Scientist: How does an antibody grip a mostly helical surface where lysine and arginine sit among exposed hydrophobic side chains? That is the problem at this site on a bacterial type IV toxin-antitoxin system AbiEi family antitoxin domain-containing protein.

The target is: MNFYGIEEHQIEGVTVRVYCLAKTIADCFKFRNKIGLDVAIEALRDCWREQRCTMDEIWHYAKICRVQNVIRPYLESLE

The starting Fv is: VH: EVQLEQSGAELMKPGASVKISCKATGYVSTDAVIEWIKQRPGHSLEWIGEIDDDGDSAYYNEKVKGKVTFTADASSNTAYMQLSSLTSEDSAVYYCARNTLRGIYWGQGTTLTVSS VL: DIELTQSPATLSVTPGDSVSLSCRASQSVHIVLHWYQQKSHESPRLLIKYASKLVSGIPSRFSGSGSGTDFTLSINSVETEDFGVYFCQQVDSYPYTFGGGTKLDIK

Folding the sequences together gives this model.
């Protein structure tokens, strides 16, 4: 599995499910004890460098995933 | 800045129920988590649990299972904590705290006294 | 539950002294630990977030350090307004927990 979750599939006439990238980042932090906190942090930084998510989107899903306090210092470091 | 105003002090009898409110005013951001904290006189702080600002999801400390219920009303920016079957052990100051992307903000506290 | 053990329970000092307050966690909380000050009849006041980040508006004589299980709050040259009780809180893992507090008293 890549760090960003499920990629978009371009298929004509076929229904495609695509995870929101911000939700994928929150899930990385939710499962940080399995995949490693450093892996979750790098996924966040990669997403941010590519301007794929807003800070508010990431916070929204972090709250839903109950990792808001874990992710916050790394969100603050992105400025 | 956001400011939190909690409901006033309560004097209750054992066995009753009480509902404490926590209203946010000023710059109220979305996607907040409202936390509830108990402090008995001369004791440390005890985390009771939390609820999303829209009331959608709550998480309770196991120690308060069956005692506490959280609700929240997004339209009024007010969170509530209801305590049931009150005993003298429920006498404490209860704080709410609003946890947001931008910071953590505390209410002034609500004193609950449970006496016969 | 993650137990936070604060020491000493009480610390008596003269204004101008420098002090260090200890908080030890029963398991790693990484850096997800806050320090609060509470004065009599007041709400807790957040001083240090995430082990070492000074909160805006808090005097620079306050600092925090540590990670994992051992954390320190330092006050360089204590002032009379600093007397009160200090609590650490972990918000790494549910349920969130507080330490028992360190009371900072005038000697």
């Amino acid at each position: 599995m890549n760090f960003y979750g499920i990629e978009e599939h371009q298929i004509e006439g076929v229904t495609v499910r695509v995870y929101c990238l911000a939700k994928t980042i929150a899930d990385c932090f939710k499962f940080r004890n399995k995949i490693g906190l450093d892996v979750a942090i790098e996924a966040l930084r990669d997403c941010w460098r590519e301007q794929r998510c807003t800070m508010d989107e990431i916070w929204h899903y972090a709250k839903i995933c109950r990792v808001q306090n874990v992710i916050r210092p790394y969100l603050e470091s992105l400025e | 800045e956001v400011q939190l105003e909690q409901s006033g002090a309560e004097l209750m009898k054992p066995g009753a129920s009480v509902k404490i409110s926590c209203k946010a005013t000023g710059y109220v951001s979305t996607d907040a988590v409202i936390e509830w904290i108990k402090q008995r006189p001369g004791h440390s702080l005890e985390w009771i649990g939390e609820i999303d600002d829209d009331g959608d999801s709550a998480y309770y400390n196991e120690k308060v299972k069956g005692k506490v219920t959280f609700t929240a009303d997004a339209s009024s920016n007010t969170a509530y904590m209801q305590l049931s079957s009150l005993t003298s052990e429920d006498s404490a100051v209860y704080y709410c705290a609003r946890n947001t992307l931008r910071g953590i903000y505390w209410g002034q506290g609500t004193t609950l006294t449970v006496s016969s | 539950d993650i137990e936070l053990t604060q020491s000493p329970a009480t610390l008596s000092v003269t204004p101008g002294d420098s002090v260090s307050l200890s908080c030890r966690a029963s398991q790693s909380v990484h850096i997800v630990l806050h320090w609060y000050q509470q004065k009599s009849h007041e709400s807790p006041r957040l001083l240090i977030k995430y082990a070492s980040k000074l909160v805006s508006g808090i005097p620079s004589r306050f600092s925090g350090s540590g990670s994992g299980t051992d954390f320190t709050l330092s006050i360089n040259s204590v002032e009379t307004e600093d007397f009160g009780v200090y609590f650490c809180q972990q918000v790494d893992s549910y349920p969130y927990t507080f330490g028992g507090g360190t009371k900072l008293d005038i000697k």

Colleague: Charges need partners, while hydrophobic patches need cover. All structures and binding outcomes here are computed predictions, with no experimental measurement behind them. Numbering runs sequentially along each chain. Binder residues are marked VH or VL, and the rest are the target's.

Scientist: Each step mutates the template, the best design so far. What does VH L101→T do in CDR-H3?

Colleague: Predicted binding is much weaker. The leucine lies against M55 and W59, whereas threonine keeps only W59. VH D31 gains contact with W59, but a short, partly polar side chain probably covers this hydrophobic patch too poorly.

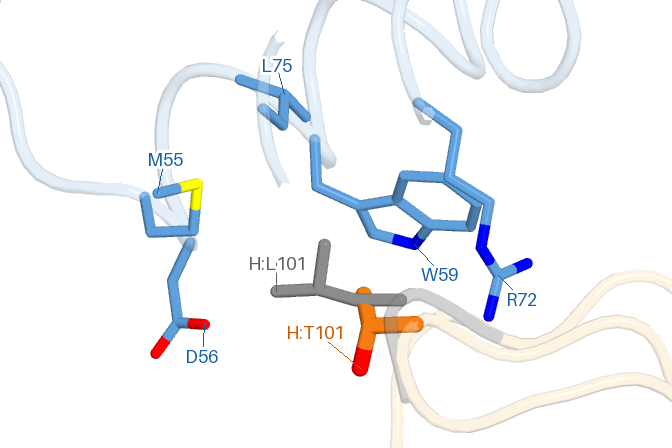
VH L101→T near target M55, W59 and L75, with the old side chain gray, the new one orange and target residues blue. In every panel, a dashed line is a polar contact in that particular model; a bond that most other predictions lack is treated as absent in the text.

Scientist: And VL V91→T, in CDR-L3?

Colleague: That is expected to hurt. Both side chains touch N69, and VL Y50 now does too, so the contacts don't explain the loss. Perhaps the new hydroxyl is buried without a hydrogen-bond partner.

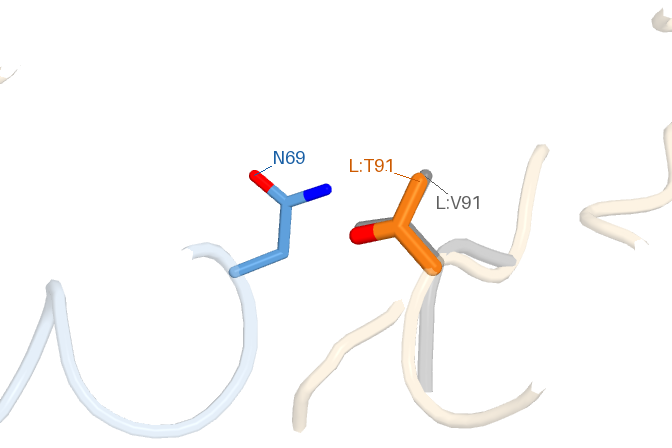
VL V91→T beside target N69.

Scientist: What happens with VH D31→H in CDR-H1?

Colleague: Predicted binding is reduced. Histidine preserves the backbone hydrogen bond to W59, the hydrogen bond to H60 and the contact with H60 and K63. However, aspartate's salt bridge to K63 disappears, as does one between VL K53 and E76. The missing negative charge is a likely cause.

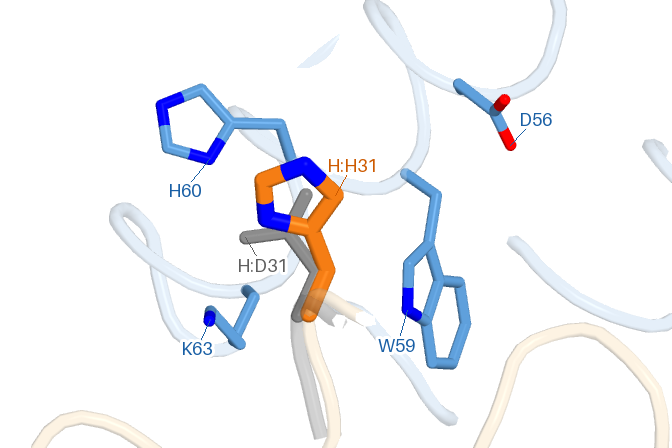
VH D31→H with target W59, H60 and K63.

Scientist: How does VH V33→D fare, in the same loop?

Colleague: Predicted binding is essentially unchanged, so the valine stays. It rests against K63, and aspartate adds a salt bridge there and a hydrogen bond to Q68. VH A32 and VL H30 gain hydrogen bonds too. But VH E50 loses its bonds to R66 and Q68, and VH D31 no longer lies against K63. The gains and losses seem to cancel.

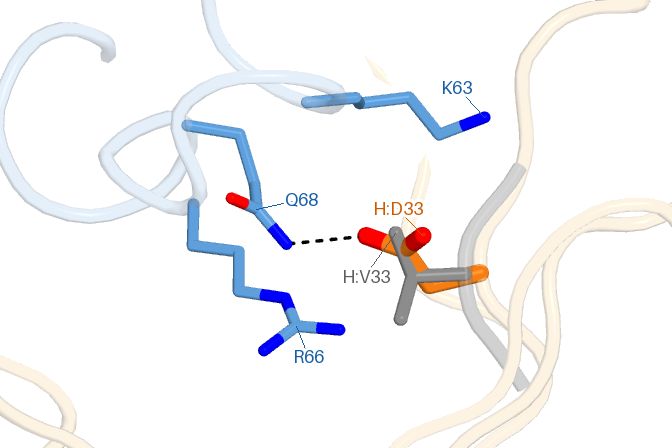
VH V33→D with target K63, R66 and Q68.

Scientist: What about VH D31→Y?

Colleague: It is predicted to impair binding. Tyrosine spreads over D56, H60 and K63 and retains the backbone bond to W59, but gives up the H60 hydrogen bond and the K63 salt bridge. VL H30 also loses L37. Both replacements here remove the acid, which suggests that charge matters more than a ring's extra surface.

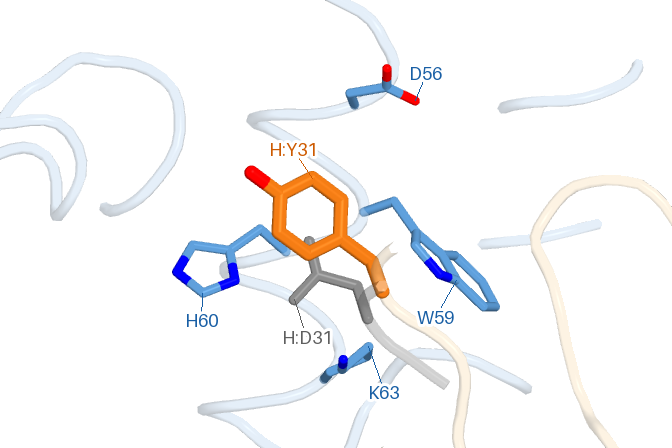
VH D31→Y with target D56, W59, H60 and K63.

Scientist: What comes of VH N99→E in CDR-H3?

Colleague: The variant is predicted to bind more weakly. Asparagine hydrogen-bonds to N69 and R72. With glutamate the antibody adopts a different pose, in which this residue touches I64 and forms a salt bridge with K63. The original arrangement may need a short, neutral amide that can both donate and accept hydrogen bonds.

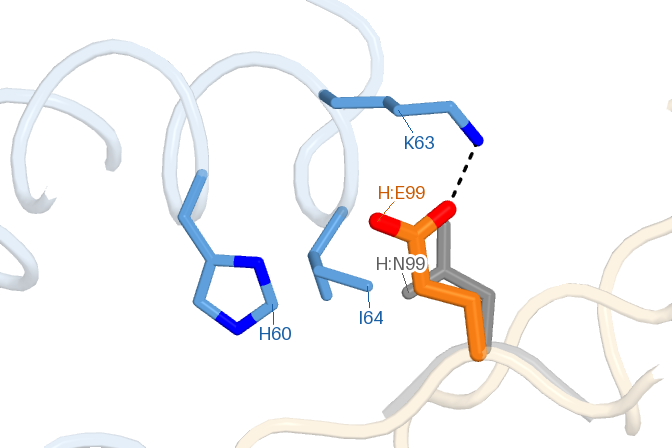
VH N99→E with target H60, K63 and I64, the old binder overlaid on the new pose.

Scientist: And VL V32→F, in CDR-L1?

Colleague: Predicted binding is improved, and this becomes the template. Valine touches N69 and V70. Phenylalanine trades N69 for L37 and Y74 while keeping V70, and VL Y50 and VL Y96 now settle against N69. The larger ring probably covers a hydrophobic patch that valine cannot span.

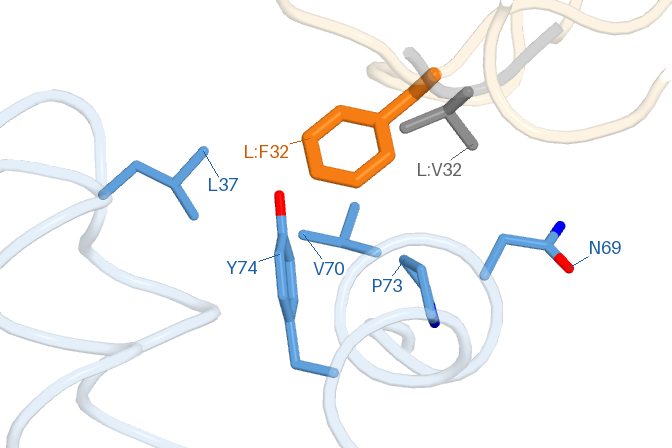
VL V32→F among target L37, N69, V70 and Y74.

Scientist: With that phenylalanine in place, what does VH D52→W do in CDR-H2?

Colleague: It is expected to hurt. Aspartate touches K63 and forms a salt bridge with R66. Tryptophan contacts K63, I64 and R66 and hydrogen-bonds to the I64 backbone, but the salt bridge is gone and the pose differs. A bulky neutral ring seems a poor substitute between these positive charges.

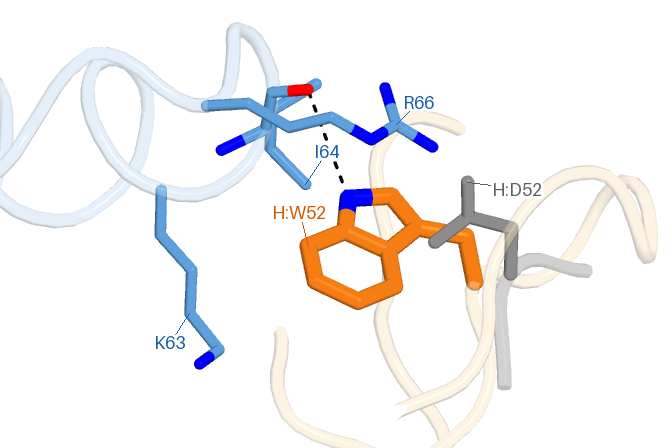
VH D52→W with target K63, I64 and R66, the old binder overlaid on the new pose.

Scientist: How about VL Y50→H in CDR-L2?

Colleague: That is predicted to impair binding severely. In the template, tyrosine lies along N69, R72 and P73, hydrogen-bonding to R72 and the N69 backbone. Histidine instead bonds to D56, elsewhere on the target, and VL Y94 loses its hydrogen bond to Q68. Tyrosine's reach and hydroxyl may help hold the interface in register.

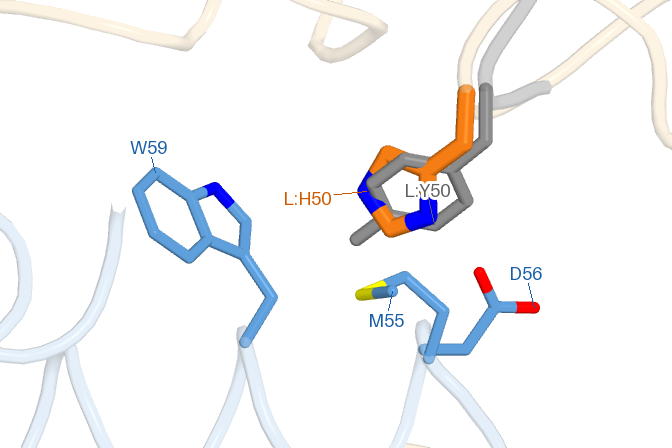
VL Y50→H with target M55, D56 and W59, the old binder overlaid on the new pose.

Scientist: What is the effect of VL I31→L in CDR-L1?

Colleague: Predicted binding is about the same, and the template keeps isoleucine. It touches P73, while leucine makes no consistent contact, so that interaction appears to contribute little.

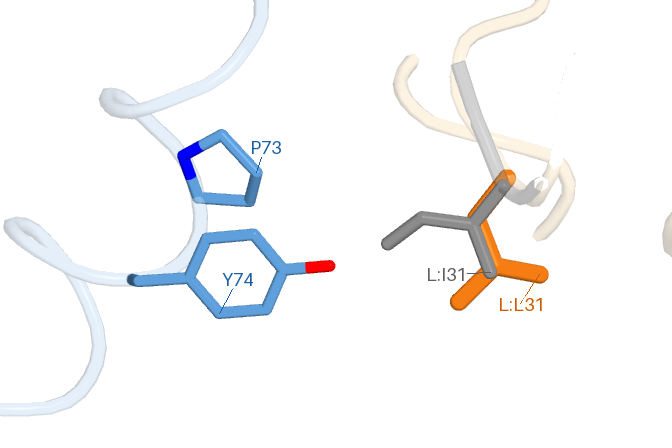
VL I31→L near target P73 and Y74.

Scientist: And VL S93→A, in CDR-L3?

Colleague: Predicted binding is effectively unchanged, so the mutation isn't kept. Serine only grazes R32, and alanine has no lasting contact. The hydroxyl looks dispensable.

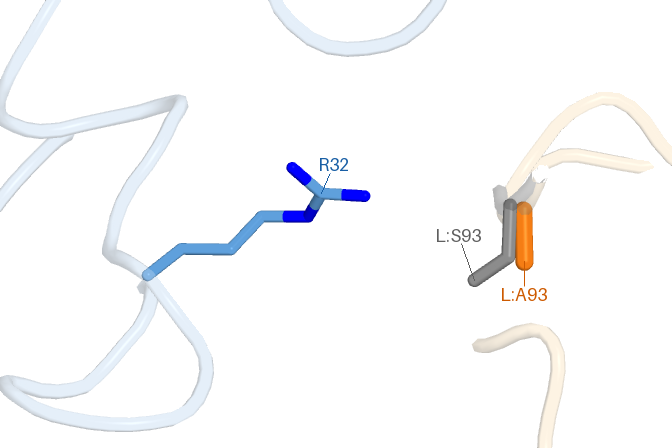
VL S93→A near target R32.

Scientist: What follows from VH D53→R in CDR-H2?

Colleague: Predicted binding is weaker. Aspartate forms a salt bridge with K63, whereas arginine finds no stable partner and is probably repelled by the lysine. Nearby, VH D31 loses H60 and VH D52 loses K63. New contacts from VH D31 to W59 and from the VH A58 backbone to R66 apparently don't compensate.

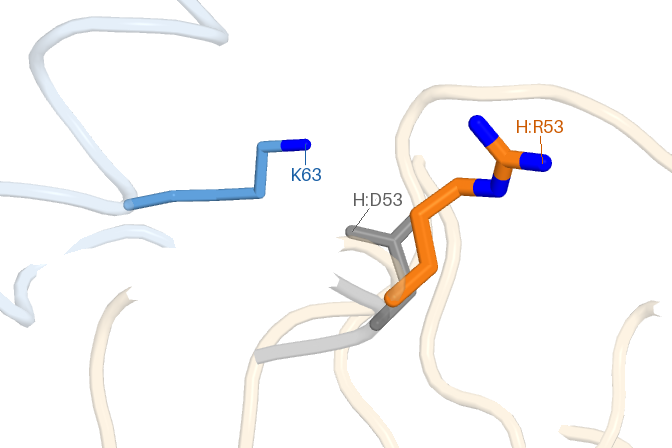
VH D53→R near target K63.

Scientist: What about VH A32→R in CDR-H1?

Colleague: It is expected to hurt badly. Alanine just brushes K63, and with arginine the complex has no reliably predicted arrangement, so there are no trustworthy contacts to compare. A long, positive side chain might crowd the loop or repel K63, but that is conjecture.

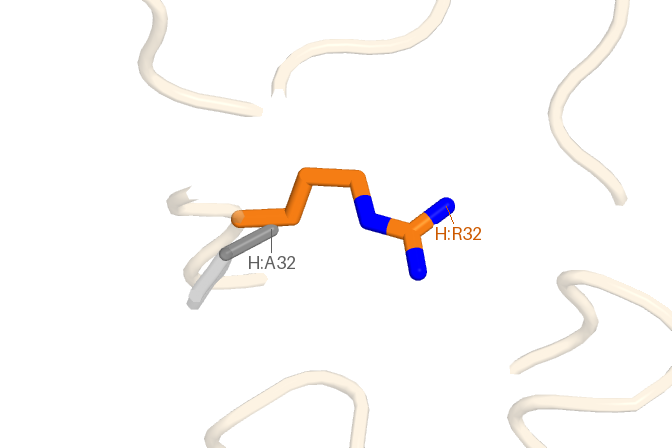
VH A32→R, with the variant overlaid on the earlier design's pose.

Scientist: How does VL H30→N fare in CDR-L1?

Colleague: The variant is predicted to bind more tightly and becomes the template. Histidine rests against L37, while asparagine only skims L37 and Y74, so the contacts don't account for the gain. The smaller side chain may leave VL F32 more room.

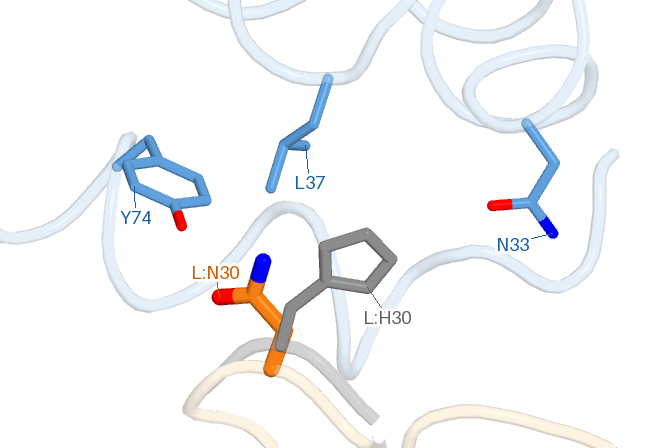
VL H30→N near target N33, L37 and Y74.

Scientist: And VH E50→W, in CDR-H2?

Colleague: Predicted binding is greatly reduced. Glutamate forms a salt bridge with R66 and a hydrogen bond with Q68, but tryptophan merely leans on R66. VH S57 also loses its hydrogen bonds to R66, and VL F32 loses L37, though the VH D31 backbone gains a bond to Q68. VH V33→D broke this glutamate's bonds without a net cost, but supplied another acid. Tryptophan supplies none, and its bulk probably disturbs its neighbours.

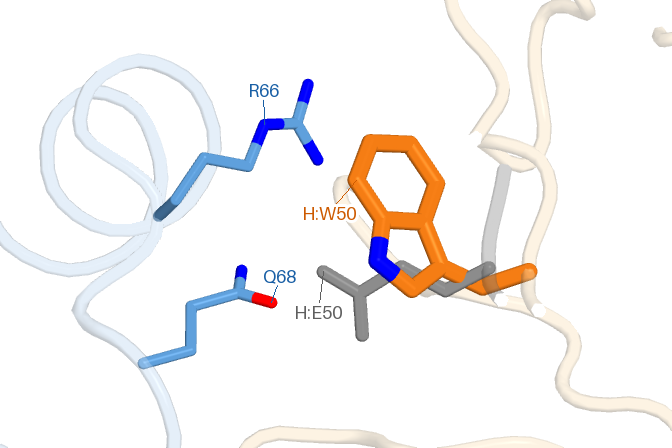
VH E50→W with target R66 and Q68.

Scientist: Which design comes out best overall?

Colleague: The one carrying VL V32→F and VL H30→N. Its predicted binding is much stronger than the starting design's, and its interface is modelled with confidence.

Its sequence is: VH: EVQLEQSGAELMKPGASVKISCKATGYVSTDAVIEWIKQRPGHSLEWIGEIDDDGDSAYYNEKVKGKVTFTADASSNTAYMQLSSLTSEDSAVYYCARNTLRGIYWGQGTTLTVSS VL: DIELTQSPATLSVTPGDSVSLSCRASQSVNIFLHWYQQKSHESPRLLIKYASKLVSGIPSRFSGSGSGTDFTLSINSVETEDFGVYFCQQVDSYPYTFGGGTKLDIK

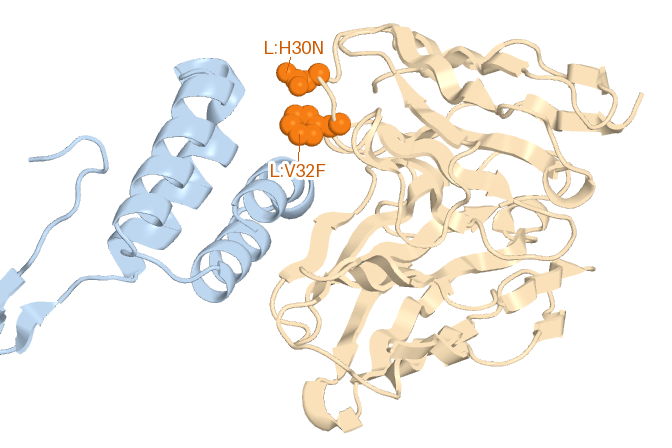
The whole final complex, with the target pale blue, the binder pale orange and side chains that differ from the start as orange spheres.

Scientist: So what does this target want from a binder?

Colleague: The predictions favor acids facing K63 and R66, at VH D31, VH E50, VH D52 and VH D53. They favor ample hydrophobic cover, with VH L101 over M55 and W59, and VL F32 over L37, V70 and Y74. Around N69 and R72, they prefer neutral hydrogen bonders at VH N99 and VL Y50, alongside nonpolar VL V91. At the edge, asparagine is preferred to histidine at VL position 30, while VL I31 and VL S93 tolerate conservative changes.

They argue against swapping the acids for rings, placing arginine near K63, or shortening VH L101 or VL Y50. Extra bulk is favored where it meets exposed hydrophobic surface, and disfavored where it replaces a salt bridge.